# Fitting a minibinder around a tryptophan of acylphosphatase

A tryptophan in a surface loop is the most distinctive residue of this site on acylphosphatase from Xanthomonas euvesicatoria pv. vesicatoria. Nearby lie a proline-containing loop and a helix bearing arginines and other polar side chains. The binder is a helical protein of 77 residues.

Target sequence: MQAARFVVSGVVQGVWYRASTRQRAVALGLVGHARNQADGSVEVVAAGSAAALDALEAWLWQGPPAATVAAVTRTACAVPPTEDFVTG

Starting binder: LFERIARALERAARRRDRATVKRIFRVLVEMRGDEPATDEYVDAIVDRFMGLVAEGEKDPFDDARRFTRDALEAASQ

A model of the two together, with the target as the first chain:
């Protein structure tokens, strides 16, 4: 099990990005969170298989219909102490 | 105005009144101004929103409020 932190910029708040990310992450078997940040970006922390993390990253560049994704920045991080995927 | 739009959207979504939800989102997309308010685009937004509401997600209404606020701000420039 490995974990990654993604910071997503663009028009990504107020467009159902977090909830759409949760649905995709759950379908991929990932745990973690999607959280709005004060600077307008969305932070996504996800943990699971490397293949699931790569698939999530590819989807993060797309996002839901109303979103415009300008960048996705991936860094390694510690596996979060959670068994689910939450939004906030 | 903001609170009235946000509450009307929530009421319409909770009673599954898709026609009213779509009318509200069309106006908001027009106010936002970054994409044409075609039936295809508006329907995609409505389907995303109402699908999340139907699944019991808690933040769809929070994002609807932000979408509404951002649209009103864009219109005021």
């Amino acid at each position: 099990m490995q974990a990654a932190r993604f910071v997503v910029s663009g028009v990504v708040q107020g467009v159902w990005y977090r909830a759409s990310t949760r649905q995709r992450a759950v379908a991929l078997g990932l745990v973690g969170h999607a959280r709005n940040q004060a600077d307008g970006s969305v932070e996504v922390v996800a943990a699971g298989s490397a293949a699931a993390l790569d698939a999530l990253e590819a989807w993060l560049w797309q996002g839901p219909p109303a979103a415009t994704v300008a960048a996705v920045t991936r860094t390694a991080c510690a596996v979060p102490p959670t068994e689910d995927f939450v939004t906030g | 105005l903001f609170e009235r739009i946000a509450r009307a959207l929530e009421r319409a979504a909770r009673r599954r009144d898709r026609a009213t939800v779509k009318r509200i989102f069309r106006v908001l997309v027009e106010m936002r101004g970054d994409e044409p308010a075609t039936d295809e685009y508006v329907d995609a937004i409505v389907d995303r929103f109402m699908g999340l509401v139907a699944e019991g997600e808690k933040d769809p209404f929070d994002d609807a409020r932000r979408f509404t606020r951002d649209a009103l701000e864009a219109a005021s420039q």

All structures and binding changes here are computed predictions, not measurements.

At the start, binder residues F25, I45, F49, L52 and F67 surround the tryptophan, target W16, while binder E57, D59 and D63 pair with target R18 and R22. Each trial mutates the parent sequence, meaning the best design so far, and is compared with it.

## Trial 1: I45F + E55S

The I45F + E55S variant is predicted to be a far weaker binder than the parent sequence. In binder helix 3, I45 rests against target W16 and A66. The larger phenylalanine keeps both and reaches target V15, while S55 preserves the hydrogen bond to target Q23.

Contacts shift elsewhere: binder Y41 and R48 gain partners, but R32 loses its hydrogen bond to the target A66 backbone and binder A44 leaves target P65. The ring may displace the binder along this loop, although the two mutations cannot be separated. Neither is kept.

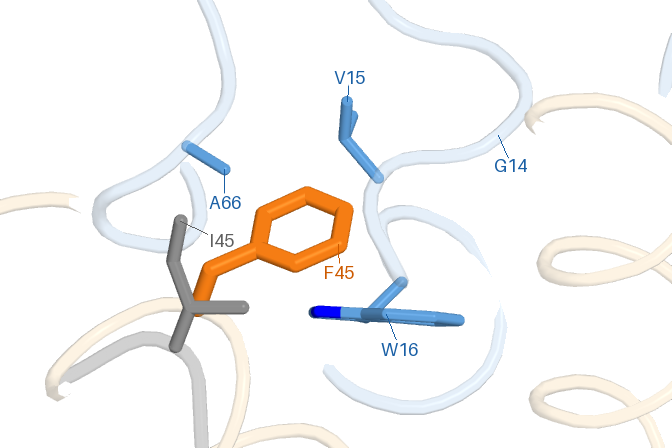
I45F beside target G14, V15, W16 and A66, with the old side chain gray, the new one orange and target residues blue. In every panel, a dashed line is a polar contact in that particular model; the text counts only contacts that most of the models share.

## Trial 2: E57W + D63Y

The binder is changed by E57W + D63Y, and severe impairment of binding is predicted. Binder E57, in a loop, forms a salt bridge with target R22. D63, in binder helix 4, pairs with target R18 and hydrogen-bonds to the backbone of target W16. With both acids replaced by aromatics, the binder cannot be placed reliably. Lost charge pairing and added bulk are plausible causes, and the parent sequence stands.

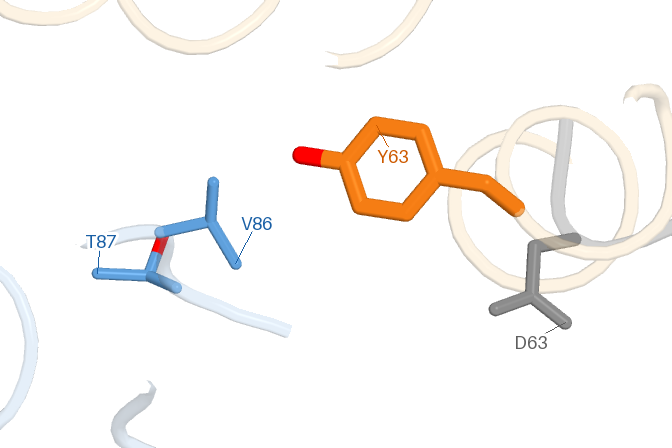
D63Y with target V86 and T87, the old binder laid onto the new pose.

## Trial 3: R66S

It would seem that R66S leaves predicted affinity lower. From binder helix 4, arginine hydrogen-bonds to target Q13 and lies against Q13 and G14. Serine only grazes G14, probably because it is too short to span the gap. R66 stays.

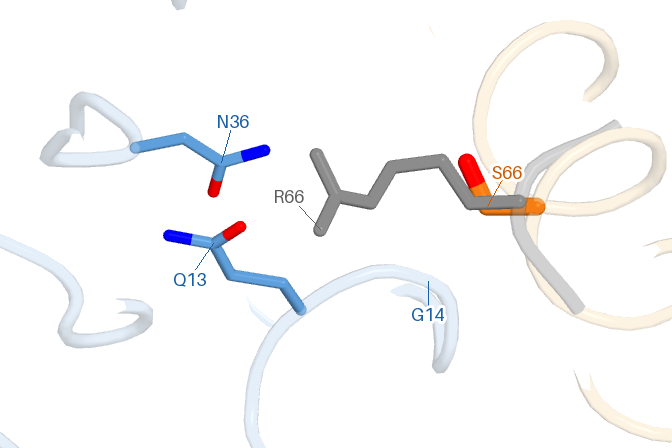
R66S with target Q13, G14 and N36.

## Trial 4: D59N

D59N appears slightly beneficial to modelled binding. The binder's loop aspartate makes a salt bridge with target R18 and a hydrogen bond to target T87, whereas the neutral asparagine has no consistent partner. The contacts do not explain the gain. D59N enters the parent sequence.

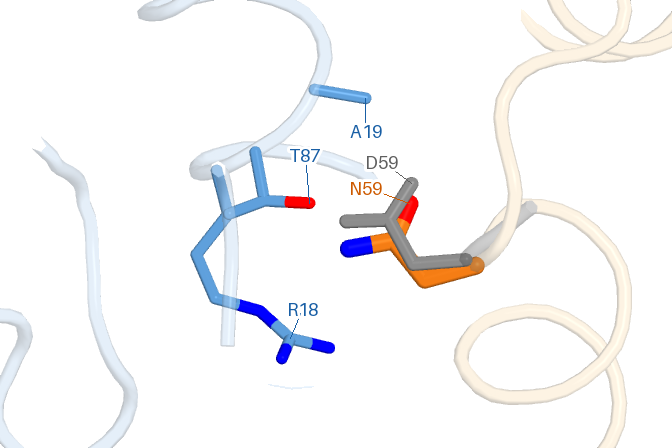
D59N with target R18, A19 and T87.

## Trial 5: Y41V + L52F

The Y41V + L52F substitutions reduce predicted affinity. Both lie in binder helix 3. Y41 brushes target P65 and A66, and valine gives up that light contact. Binder L52 sits against target W16, A19 and Q23, and phenylalanine trades Q23 for S20. A rigid ring may fit here less well than leucine, but either mutation could be responsible. Both are dropped.

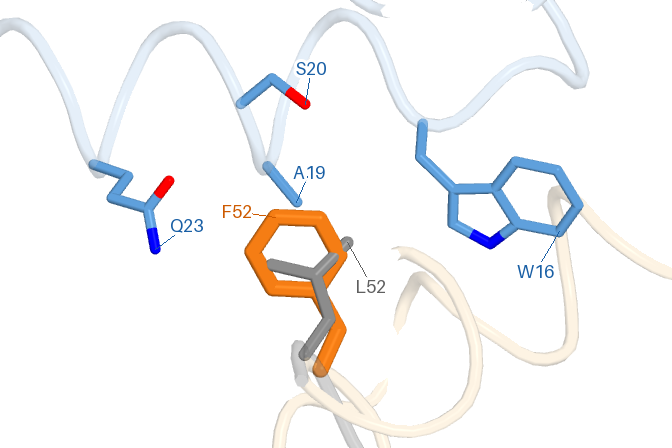
L52F with target W16, A19, S20 and Q23.

## Trial 6: R32I

Set against the parent sequence, the R32I variant is computed to bind far more weakly. Arginine reaches from binder helix 2 to hydrogen-bond with the backbone of target A66, which isoleucine's short hydrocarbon side chain cannot do. The variant has no dependable binding orientation, suggesting that this bond helps position the binder. R32 is retained.

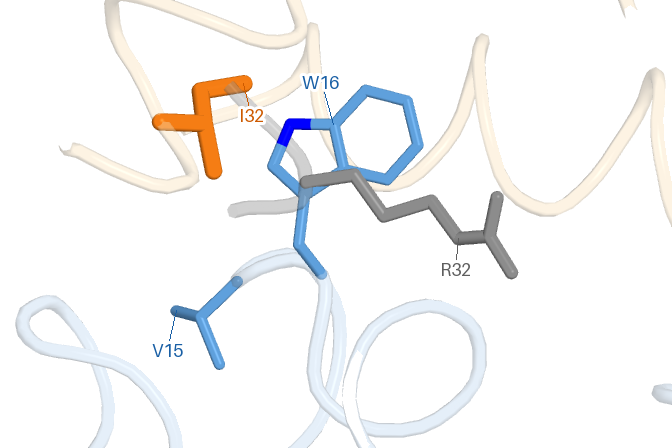
R32I with target V15 and W16, the old binder laid onto the new pose.

## Trial 7: K58N

Changing the binder by K58N has essentially no net effect on predicted binding. The loop lysine only skims target T87. Asparagine contacts target A19 and hydrogen-bonds to target R22, but binder E57 loses its salbridge to that arginine. Gain and loss may cancel, and K58 stays.

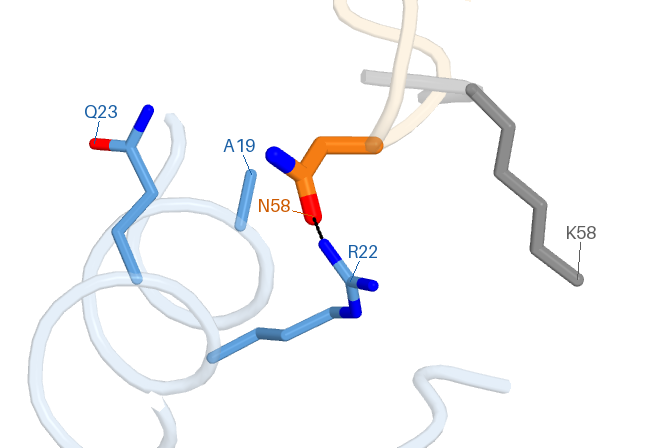
K58N with target A19, R22 and Q23, the old binder laid onto the new pose.

## Trial 8: F49P

F49P would seem to leave expected affinity far lower. Binder F49 presses against target W16 from helix 3. Proline removes the aromatic surface and lacks the backbone NH that a helix uses for hydrogen bonding, so both packing and fold may suffer. No convincing complex emerges, and the mutation is discarded.

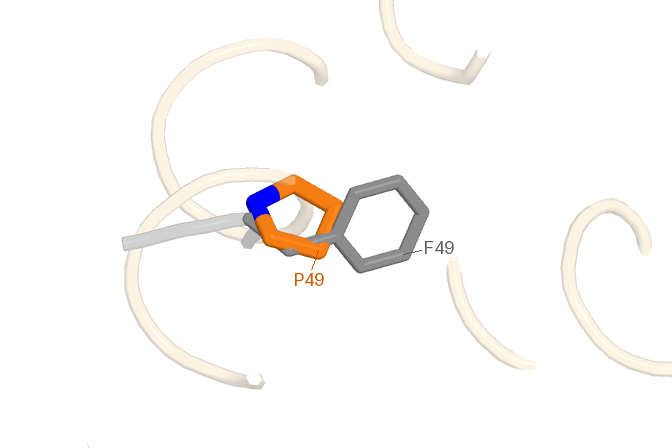
F49P, with the old binder laid onto the new pose.

## Trial 9: F25Y + F67H

F25Y + F67H appears highly detrimental to modelled binding. Binder F25, in helix 2, contacts target W16, while binder F67, in helix 4, contacts target V15 and W16. Both replacements bring polar groups into this hydrophobic cluster, and the binder's placement becomes uncertain. Burying those groups may be costly, though the share of each is unknown. Both phenylalanines remain.

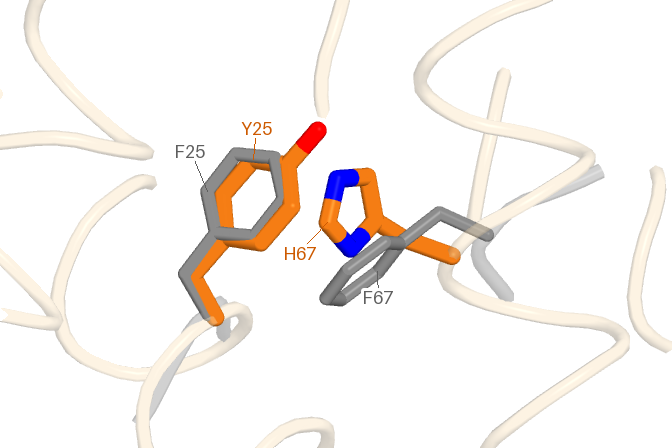
F25Y and F67H, with the old binder laid onto the new pose.

## Trial 10: R48E

The R48E substitution reduces computed affinity. In binder helix 3, R48 hydrogen-bonds to target S20 and Q23. Glutamate keeps the S20 bond, loses Q23 and touches target P65, while binder I45 loses contact with target W16. The charge reversal may contribute to the decline. The parent sequence is unchanged.

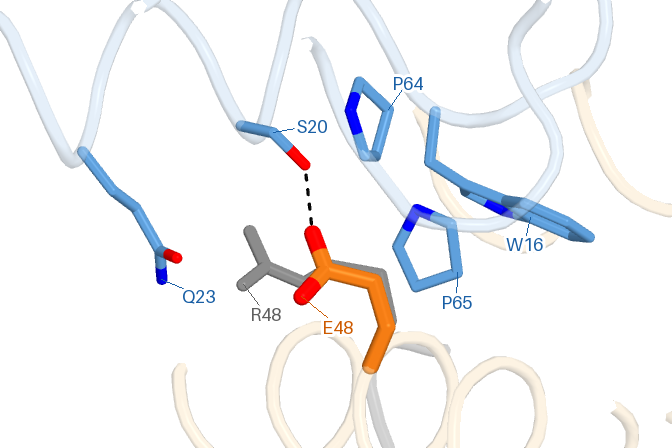
R48E with target W16, S20, Q23, P64 and P65.

## Trial 11: R48H + E55A

The R48H + E55A variant is predicted to bind about as well as the parent sequence. Histidine keeps arginine's hydrogen bond to target S20 and exchanges the one to Q23 for packing against target P64 and P65. Alanine removes binder E55's bond to target Q23 as well. The new packing may offset these losses. Neither mutation is carried forward.

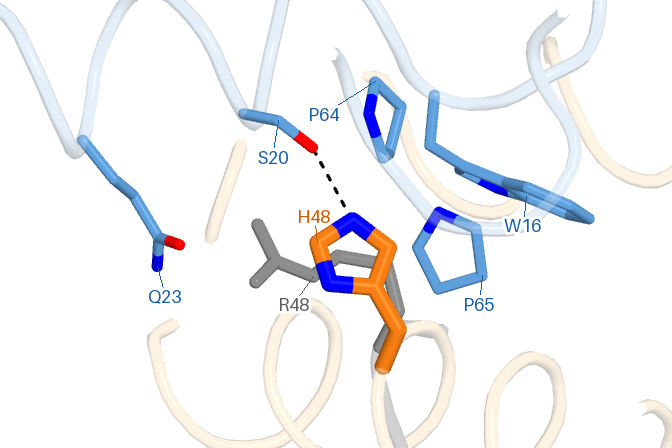
R48H with target W16, S20, Q23, P64 and P65.

## Trial 12: R48N

The binder is changed by R48N, and enhanced binding is predicted. Asparagine retains the hydrogen bond to target S20, drops the one to Q23 and rests against target P65. Binder I45 again loses contact with target W16.

Glutamate makes the same contacts with the opposite outcome, so contacts alone cannot account for the result. A compact, neutral amide may suit the space beside the proline better than a longer, charged side chain. R48N joins the parent sequence.

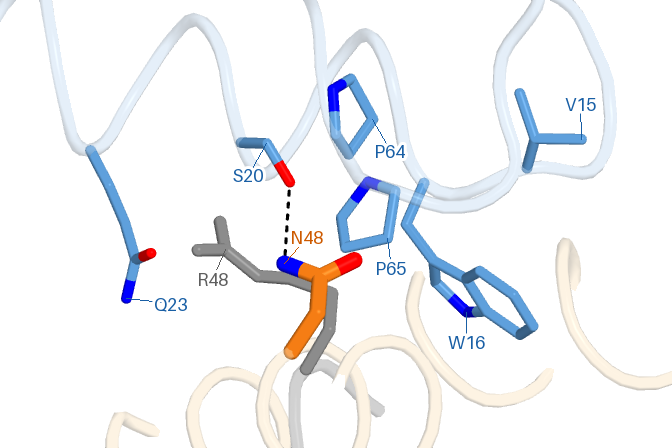
R48N with target V15, W16, S20, Q23, P64 and P65.

## Trial 13: N59D + P60A

It would seem that N59D + P60A leaves predicted affinity slightly higher. Binder N59 has only marginal contact with target T87, and restoring aspartate recovers the salt bridge to target R18. At the start of binder helix 4, alanine keeps proline's backbone hydrogen bond to target W16.

The salt bridge is a tempting explanation, but its removal accompanies a slight gain in trial 4. The benefit could come from alanine, or from aspartate in its new context. Both mutations are kept.

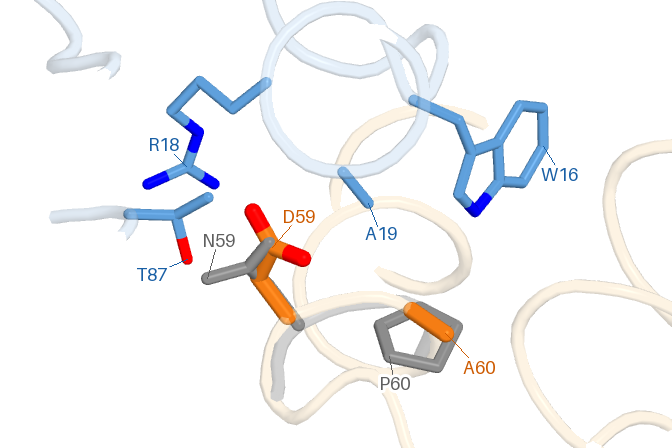
N59D and P60A with target W16, R18, A19 and T87.

## Trial 14: E30R + R66Q

E30R + R66Q appears inconsequential for modelled binding. Binder position 30, in helix 2, has no lasting target contact with either side chain. Glutamine at binder position 66 loses the hydrogen bond to target Q13 but still lies against target G14. Its extra length over serine may be enough, although E30R clouds that comparison. Neither is adopted.

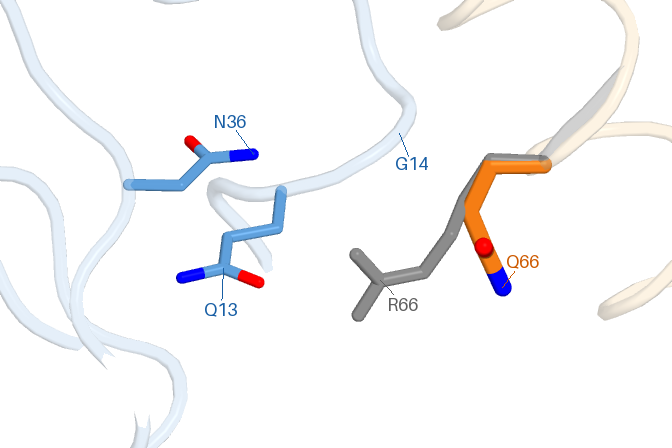
R66Q with target Q13, G14 and N36.

## Trial 15: F67Y

The F67Y substitution is roughly neutral for predicted affinity. Tyrosine preserves the ring's packing against target V15 and W16, which probably explains the tolerance. Binder R66 gains packing against target Q13, while binder R32 loses its bond to the target A66 backbone, so that bond alone may not explain trial 6. F67 stays.

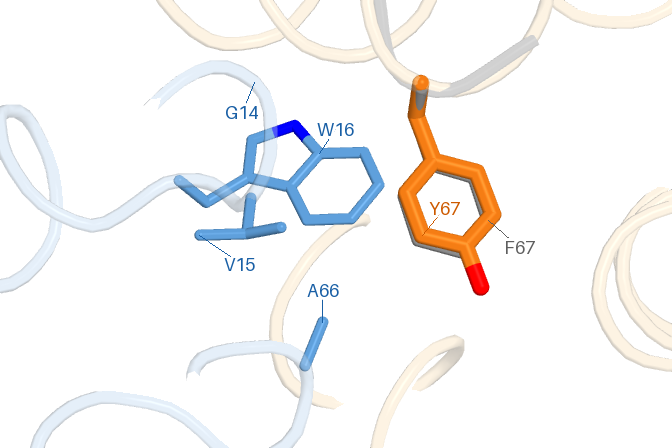
F67Y with target G14, V15, W16 and A66.

## The resulting design: R48N + P60A

The best design differs from the start by R48N + P60A, since position 59 has returned to aspartate. It is predicted to bind far better than the starting binder, with a confidently modelled interface.

Final binder: LFERIARALERAARRRDRATVKRIFRVLVEMRGDEPATDEYVDAIVDNFMGLVAEGEKDAFDDARRFTRDALEAASQ

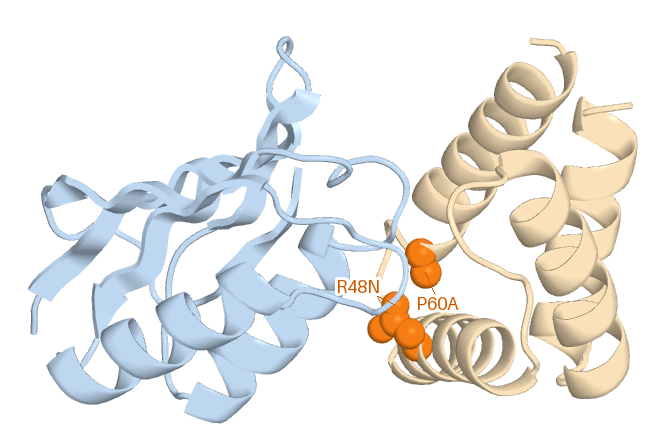
The final complex, with the target pale blue, the binder pale orange and side chains that differ from the start as orange spheres.

## What this target wants from a binder

The predictions favor a hydrophobic cradle for target W16, built from binder F25, I45, F49, L52 and F67, with tyrosine tolerated at 67. Beside it, they favor acids at binder positions 57 and 63, facing target R22 and R18, while position 59 accepts aspartate or asparagine.

Around the rim, the preferred binder residues are arginine at 32 to reach the target A66 backbone, a small neutral amide at 48 between target S20 and P65, and a long polar side chain at 66 over target G14. Alanine serves at binder position 60, where the contact runs through the backbone.

The predictions argue against proline at binder position 49, isoleucine at 32, glutamate at 48 and serine at 66. Larger rings at 45 or 52, aromatics replacing the acids at 57 and 63, and a more polar pair at 25 and 67 also warrant caution, though that evidence comes only from paired mutations.